# A nanobody against a YafQ family toxin, substitution by substitution

The starting design was a 116-residue nanobody modelled with all three CDR loops against a Cupriavidus YafQ family toxin, from a type II toxin-antitoxin system.

Target: MRMIEPTSQFRRDYKRELKGPYRLALQGQENELSAIIELLACDEALPARCRDHGLGGALRDCRDCHVRPDLLLIYRKPDAGTLQLIRLGSHSELGF

Starting design: QVQLVESGGGLVRTGGSLRLSCAASGSIPSLNTDKWYRQAPGLQREWIATIDFRGSVSYASSVEGRFTGSRENEETVYLYLNNLEPEDTAVYYCEVSDLLLQEKYWGQGTQVTVSS

Structure prediction before any mutation:
């Protein structure tokens, strides 16, 4: 399992989203974020509904997956032992 | 804010057993690492077990084979203390580390006393 490494910006994003409309996807029985992070850390396939895909441009080493239709996790795997969590938020929040 | 409460300590005879619990209250993150420490009077705090968010456990050599950790859920972990010896007498503490927020929380501890 990879070491999970949240960035400072991810931590700010996460605190914001815990107070937002998707807070149920981030805690308790319905915590979809933790389930996705566990799959990523173990290099397991994500469900098709997550629409996991690579990004381009300045984010070409990052991937986007959908925790919810308008709640995105931006992440990267910079080496064989690391999962970096870069951003968490809606398309509007993240500038997409 | 997360608050931790350890419980299950007490007085037992040599060779006895106890179950310690560490229960969190409030809104708790689901990606936690839980650690057990103990501190005997006049000594430094000693790490004894780590329970990761998947329930996998590692132990200090001083307790391996005698102590068993387990995770019940995101809010509660246990430490089973078996074949207790007087040298196990200490205050036992749990620490919760939130992987996503990178924050740590401690309880106030629970006393374990092992009589000969």
């Amino acid at each position: 399992m990879r070491m999970i490494e949240p960035t400072s910006q991810f931590r700010r994003d996460y605190k914001r989203e815990l107070k937002g409309p998707y807070r149920l996807a981030l805690q308790g029985q319905e915590n979809e974020l933790s389930a996705i992070i566990e799959l990523l850390a173990c290099d397991e396939a994500l469900p098709a509904r997550c629409r996991d895909h690579g990004l381009g441009g300045a984010l070409r080493d990052c991937r986007d997956c959908h925790v919810r239709p308008d709640l995105l996790l931006i992440y990267r795997k910079p080496d064989a032992g690391t999962l970096q969590l870069i951003r968490l938020g809606s398309h509007s929040e993240l500038g997409f | 804010q997360v608050q931790l409460v350890e419980s299950g300590g007490g007085l037992v005879r040599t060779g006895g057993s106890l179950r310690l619990s560490c229960a969190a209250s409030g809104s708790i993150p689901s990606l936690n690492t839980d650690k057990w420490y103990r501190q005997a009077p006049g000594l430094q705090r000693e790490w004894i077990a780590t329970i990761d968010f998947r329930g996998s456990v590692s132990y200090a050599s001083s307790v391996e084979g005698r102590f068993t950790g387990s995770r019940e859920n995101e809010e509660t972990v246990y430490l089973y203390l078996n074949n207790l010896e007087p040298e196990d007498t200490a205050v036992y503490y749990c620490e919760v580390s939130d992987l996503l927020l990178q924050e740590k929380y401690w309880g106030q501890g629970t006393q374990v006393t092992v009589s000969s």

Numbering runs sequentially along each chain, without an antibody scheme. All structures and binding effects described here come from prediction, and none was measured.

In CDR3, Leu100 lay against the target's helical residues Phe10, Tyr14 and Ile37. Beside it, Leu99 met target Ile4, Leu101 met Tyr14 and Lys15, Gln102 hydrogen-bonded to Arg11, and Glu103 paired with Lys15. CDR2 placed Phe53 against target Met1, Ile4 and Glu38, with Arg54 forming a salt bridge to Glu38. From CDR1, Leu31 rested on target Ser34 and Ile37, and Ser30 hydrogen-bonded to Asn31.

Substitutions below are all in the nanobody. Each trial was built on, and compared with, the baseline, meaning the best design up to that point.

## The CDR3 tip and CDR2

Trial 1 changed leucine 100 to phenylalanine and leucine 101 to arginine, and scored far below the baseline. No reliable pose emerged, so the new contacts are unknown. Phenylalanine may have crowded the Phe10–Tyr14–Ile37 patch, or arginine may have been repelled by target Lys15.

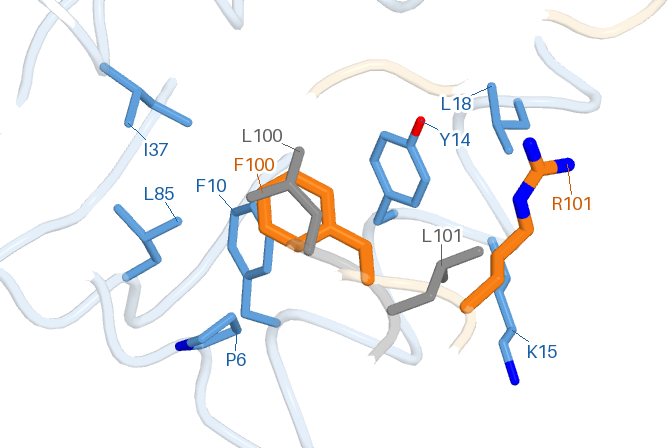
Leucine 100 to phenylalanine and leucine 101 to arginine near Phe10, Tyr14, Lys15 and Ile37, with old side chains gray, new ones orange and target residues blue. These views use one predicted model apiece and draw its polar contacts as dashes; the text follows the consensus of the predictions, so the two can differ.

In trial 2, arginine 54 to tyrosine with glutamine 102 to proline ranked far lower, again without a dependable pose. Tyrosine cannot form a salt bridge to target Glu38. Proline cannot reproduce glutamine's hydrogen bond to Arg11, and it also constrains the backbone.

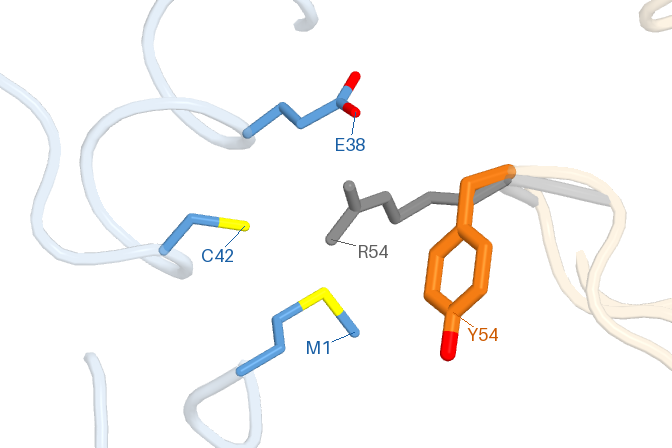
Arginine 54 to tyrosine, laid onto the earlier pose, near target Met1, Glu38 and Cys42.

Trial 3 combined phenylalanine 53 to tyrosine, leucine 100 to isoleucine and leucine 101 to tyrosine. It was computed to be strongly unfavorable, and its placement was uncertain. Three hydrophobic contacts changed shape together, so none could be singled out.

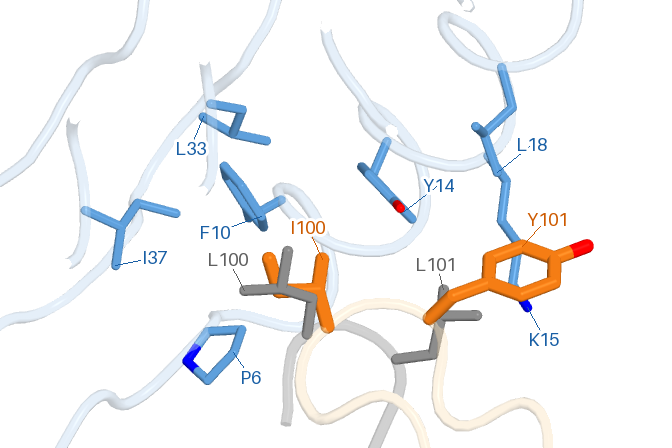
Leucine 100 to isoleucine and leucine 101 to tyrosine near target Phe10, Tyr14, Lys15 and Ile37.

## CDR1 and the residues around target Ile4

Serine 30 to threonine and glutamine 102 to tryptophan, in trial 4, scored about level with the baseline and were not kept. Thr30 retained the hydrogen bond to target Asn31 and added one to Ser34. Trp102 lay along Glu5, Pro6 and Arg11 but lacked the hydrogen bond to Arg11, and Arg54 lost its salt bridge. Gains and losses may have cancelled.

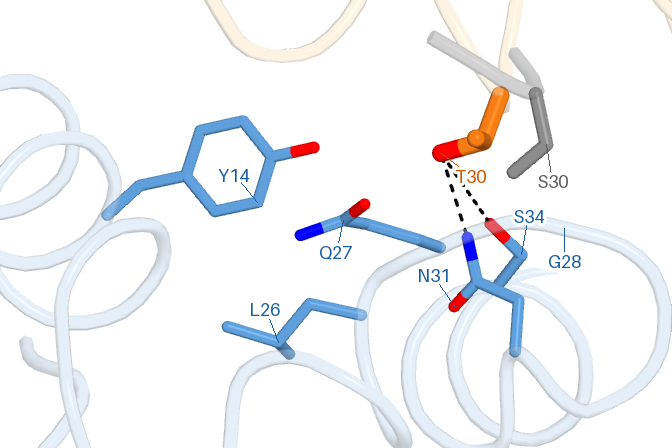
Serine 30 to threonine near target Asn31 and Ser34.

Trial 5, leucine 99 to isoleucine alone, ranked higher and became the baseline. Both side chains contacted Ile4 on a target strand, so the contacts do not explain the gain. Isoleucine branches closer to the backbone, which might have improved the fit or steadied the loop.

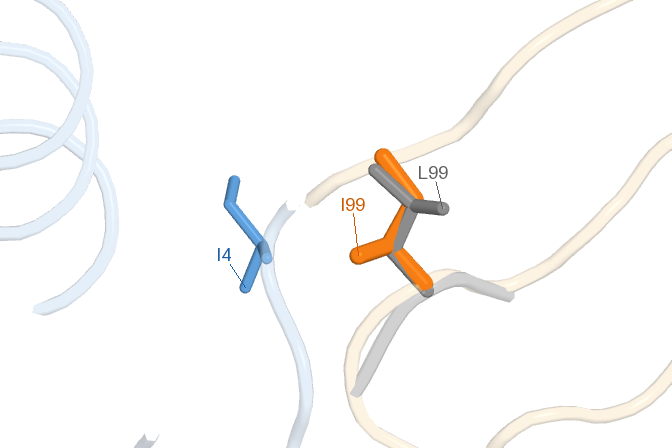
Leucine 99 to isoleucine beside target Ile4.

With leucine 31 to tyrosine, trial 6 scored far below this baseline and could not be positioned reliably. Leucine had sat against the helix bearing target Ser34 and Ile37, where a long, rigid ring with a polar tip plausibly fitted poorly.

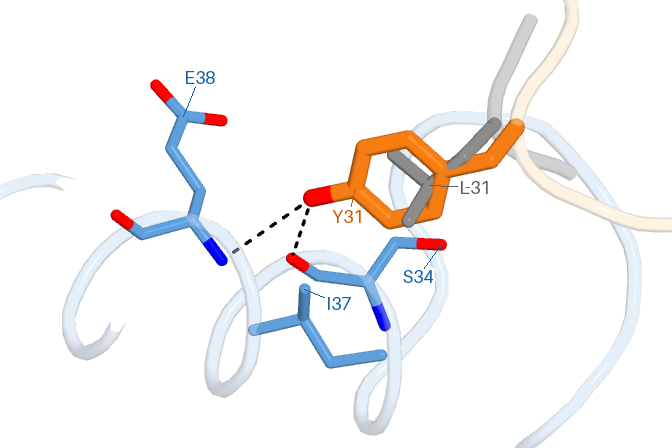
Leucine 31 to tyrosine near target Ser34, Ile37 and Glu38.

Trial 7 paired leucine 31 to valine with phenylalanine 53 to tyrosine and ranked much lower, with no trustworthy pose. Valine may have fallen short of target Ile37, while tyrosine's hydroxyl may have been awkward near Met1 and Ile4.

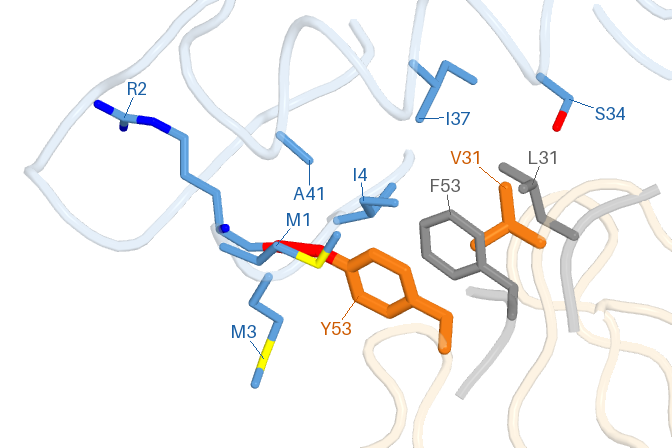
Phenylalanine 53 to tyrosine and leucine 31 to valine near target Met1, Ile4, Ser34 and Ile37.

Phenylalanine 53 to methionine, arginine 54 to tyrosine and leucine 100 to isoleucine made up trial 8, which was computed to be unfavorable. Met53 kept target Ile4 but lost Met1 and Glu38. Tyr54 touched Met1 and Cys42, giving up the Glu38 salt bridge, and Ile100 held Phe10 and Tyr14 but no longer reached Ile37. Leu31 gained a contact with Glu38, apparently too little to compensate.

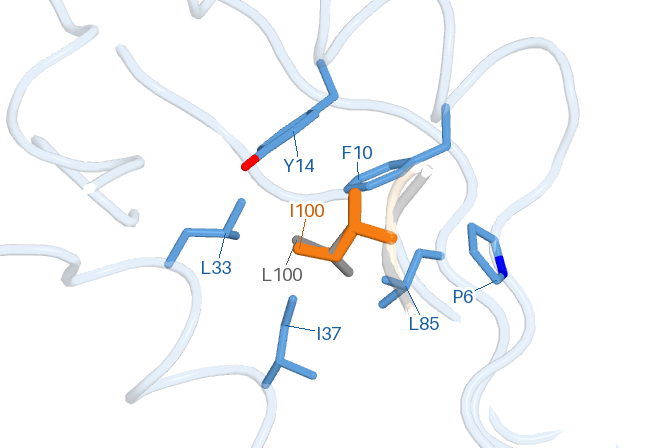
Leucine 100 to isoleucine near target Phe10, Tyr14 and Ile37.

Trial 9, serine 30 to alanine with serine 97 to histidine, scored above the baseline, and both were carried forward. Ser30 had been hydrogen-bonded to target Tyr14 in the baseline model, whereas Ala30 only grazed the surface. Position 97 had no steady target contact before or after. Elsewhere, Asp52 met target Met1, Arg54 gained a salt bridge to Glu44, and Gln102 lost its hydrogen bond to Arg11. A small resettling of the loops may explain the gain, which cannot be assigned to either substitution.

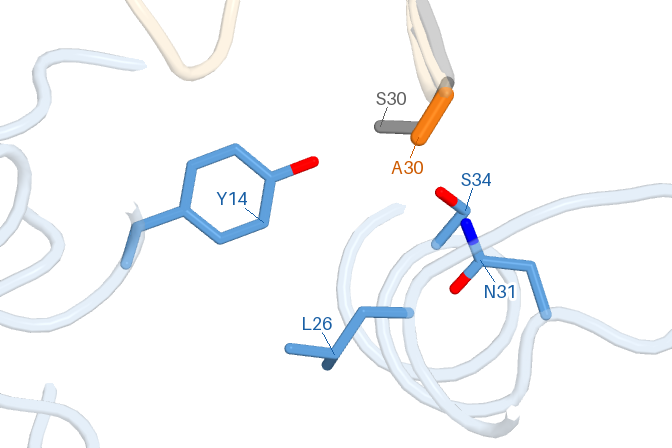
Serine 30 to alanine near target Tyr14, Leu26, Asn31 and Ser34.

## The Phe10–Tyr14–Ile37 patch and its edges

In trial 10, leucine 100 to tyrosine plus leucine 101 to methionine ranked far lower and left the pose unresolved. Tyrosine brought bulk and a hydroxyl to the hydrophobic patch. Methionine offered a more flexible chain where leucine had met target Tyr14 and Lys15.

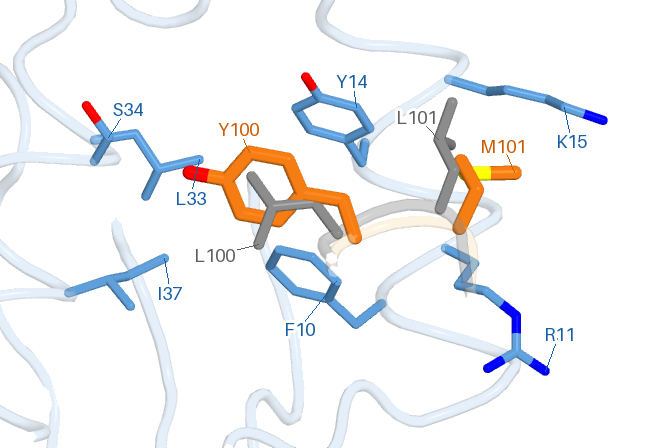
Leucine 100 to tyrosine and leucine 101 to methionine near target Phe10, Tyr14, Lys15 and Ile37.

Trial 11 changed phenylalanine 53 to asparagine and leucine 100 to glutamine. The pair was computed to be highly unfavorable, with no convincing placement. Both put amides against largely nonpolar surfaces, where shedding water probably cost more than it returned.

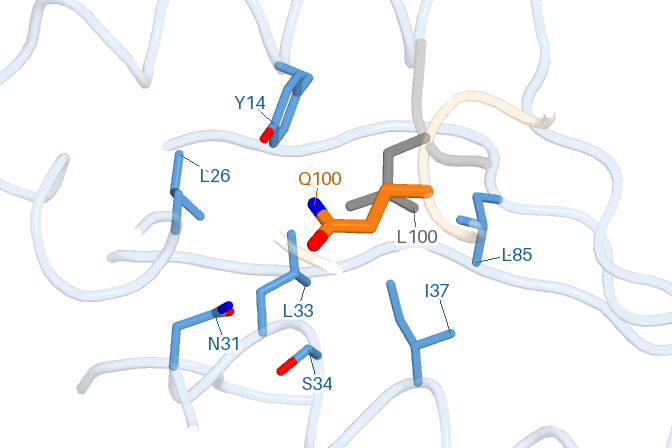
Leucine 100 to glutamine near target Tyr14, Leu33 and Ile37.

Alanine 30 to valine, leucine 31 to glycine and leucine 100 to aspartate put trial 12 far below the baseline, without a credible pose. Valine enlarged a residue that had only brushed the target. Glycine removed one side chain that had met target Ile37, and aspartate replaced the other with a charge, likely a poor match.

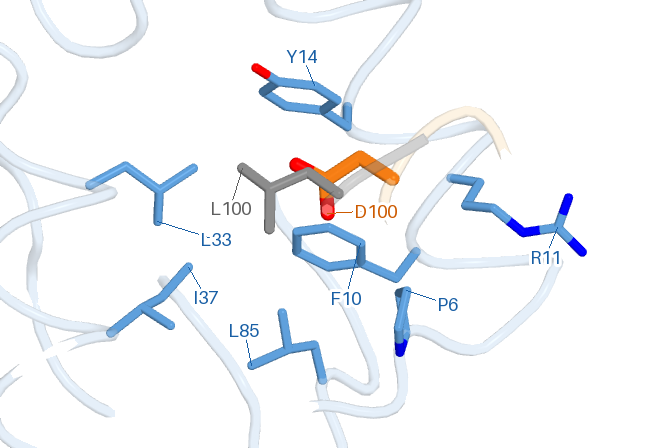
Leucine 100 to aspartate, laid onto the earlier pose, near target Phe10, Tyr14 and Ile37.

Trial 13 brought together aspartate 34 to threonine, glutamine 102 to serine and lysine 104 to serine. It ranked higher, and all three entered the baseline. Positions 34 and 104 had no steady target contact in either form, and Ser102 only skimmed target Pro6 and Arg11, where glutamine had rested. In CDR1, Ile28 gained a backbone hydrogen bond to target Gln29, which Ala30 now also touched. Arg54 paired with Glu38 instead of Glu44, and Asp52 left Met1. The benefit was perhaps indirect, through loop positioning, and no single substitution can take the credit.

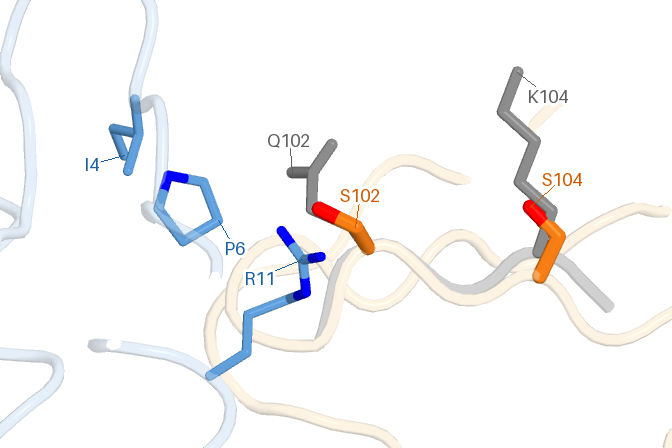
Glutamine 102 to serine and lysine 104 to serine, with target Ile4, Pro6 and Arg11.

Leucine 100 to serine, alone in trial 14, scored far below the baseline and gave no reliable pose. A small polar side chain presumably could not span target Phe10, Tyr14 and Ile37. With nothing else changed, this was the clearest evidence for the importance of position 100.

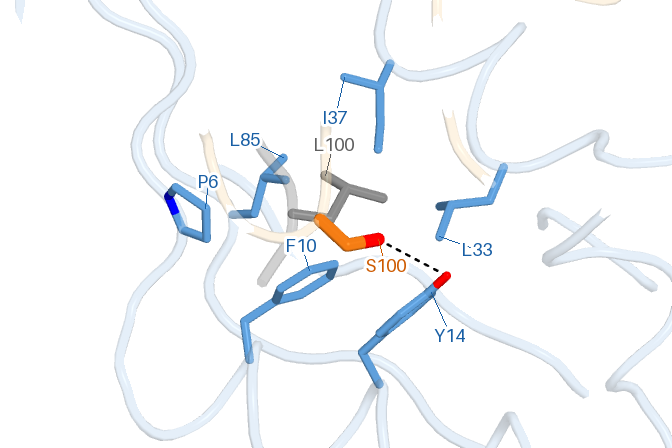
Leucine 100 to serine near target Phe10, Tyr14 and Ile37.

Trial 15 made isoleucine 99 to leucine, leucine 101 to aspartate and glutamate 103 to glutamine, and ranked far lower, its pose uncertain. It undid the earlier gain beside target Ile4, removed a hydrophobic partner of Tyr14 and neutralized the salt-bridge partner of Lys15. Aspartate might in principle pair with that lysine, but it did not rescue the combination.

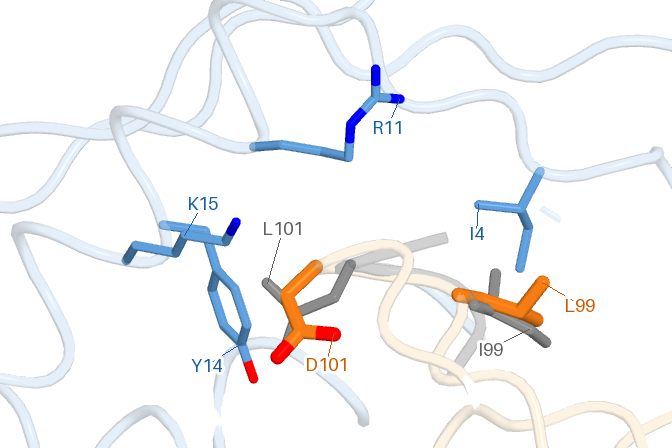
Leucine 101 to aspartate and isoleucine 99 to leucine near target Ile4, Tyr14 and Lys15.

## The CDR1 loop and the neighboring CDR3 tip

In trial 16, alanine 30 to serine with leucine 31 to lysine was computed to be very unfavorable, and no firm pose was found. Alanine had touched target Gln29, but serine had been tolerated in earlier baselines. The likelier problem was a charge replacing leucine against Ser34 and Ile37.

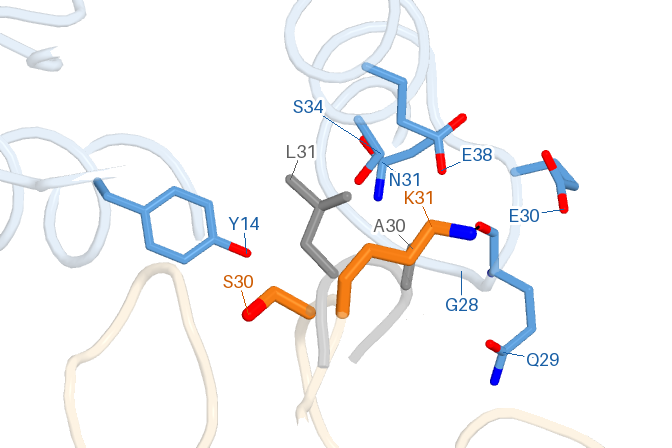
Leucine 31 to lysine and alanine 30 to serine near target Gln29, Ser34 and Glu38.

Trial 17 joined proline 29 to leucine with leucine 100 to tyrosine and leucine 101 to methionine. It scored far lower and lacked a dependable placement. Pro29 had only grazed target Gln29, and the CDR3 pair had already fared as badly in trial 10, so little could be learned about the proline.

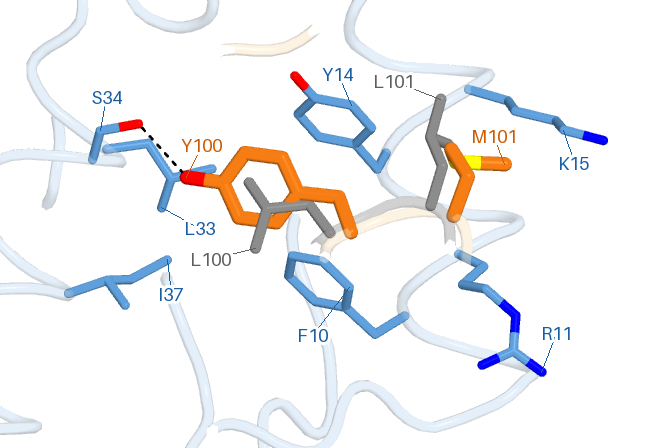
Leucine 100 to tyrosine and leucine 101 to methionine near target Phe10, Tyr14, Lys15 and Ile37.

Threonine 33 to isoleucine left trial 18 ranked about even with the baseline and was not adopted. Neither side chain made steady contact with the target, consistent with the lack of effect.

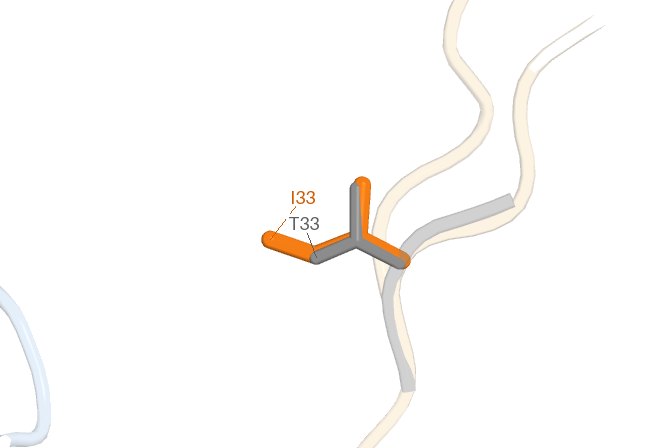
Threonine 33 to isoleucine, with no target residue close enough to draw.

Trial 19 changed alanine 30 to serine, leucine 31 to methionine and leucine 100 to threonine. It ranked far lower, with no secure pose. Both leucines that met target Ile37 were gone, one for a flexible chain and the other for a short, polar one, and either could have been responsible.

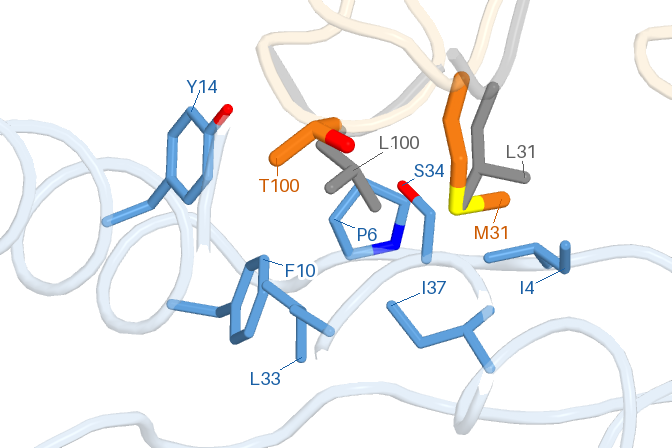
Leucine 100 to threonine and leucine 31 to methionine near target Phe10, Tyr14, Ser34 and Ile37.

## The whole interface

The best design came from trial 13 and carried Ala30, Thr34, His97, Ile99, Ser102 and Ser104. It ranked far higher than the start, although its predicted interface was only moderately confident.

Final design: QVQLVESGGGLVRTGGSLRLSCAASGSIPALNTTKWYRQAPGLQREWIATIDFRGSVSYASSVEGRFTGSRENEETVYLYLNNLEPEDTAVYYCEVHDILLSESYWGQGTQVTVSS

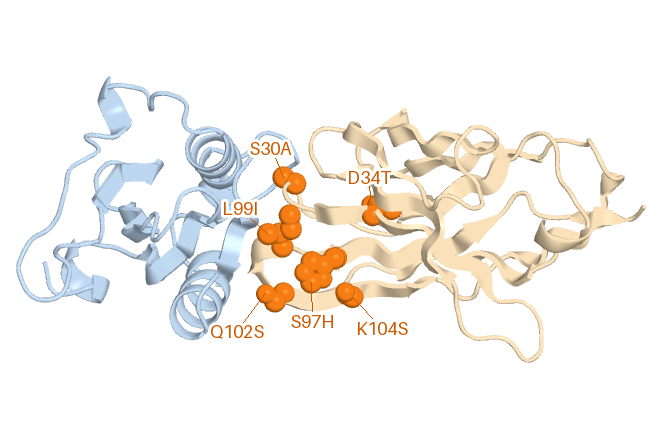
The final complex, with the target pale blue, the nanobody pale orange and side chains that differ from the start as orange spheres.

The predictions favored a hydrophobic core of closely fitting side chains: Leu100 across target Phe10, Tyr14 and Ile37, Leu31 against Ser34 and Ile37, and isoleucine over leucine at position 99, beside Ile4. They also supported keeping Phe53 against target Met1, Ile4 and Glu38 and Leu101 against Tyr14 and Lys15, although neither was changed alone.

Around that core, the favored design paired Arg54 with target Glu38 and Glu103 with Lys15, though the separate value of these salt bridges was untested. Small residues sufficed at positions 30 and 102, whose original hydrogen bonds appeared dispensable. The predictions argued most strongly against replacing Leu31 or Leu100: every variant that did so ranked lower, whether the replacement was aromatic, smaller, polar, charged or simply a differently shaped hydrophobe.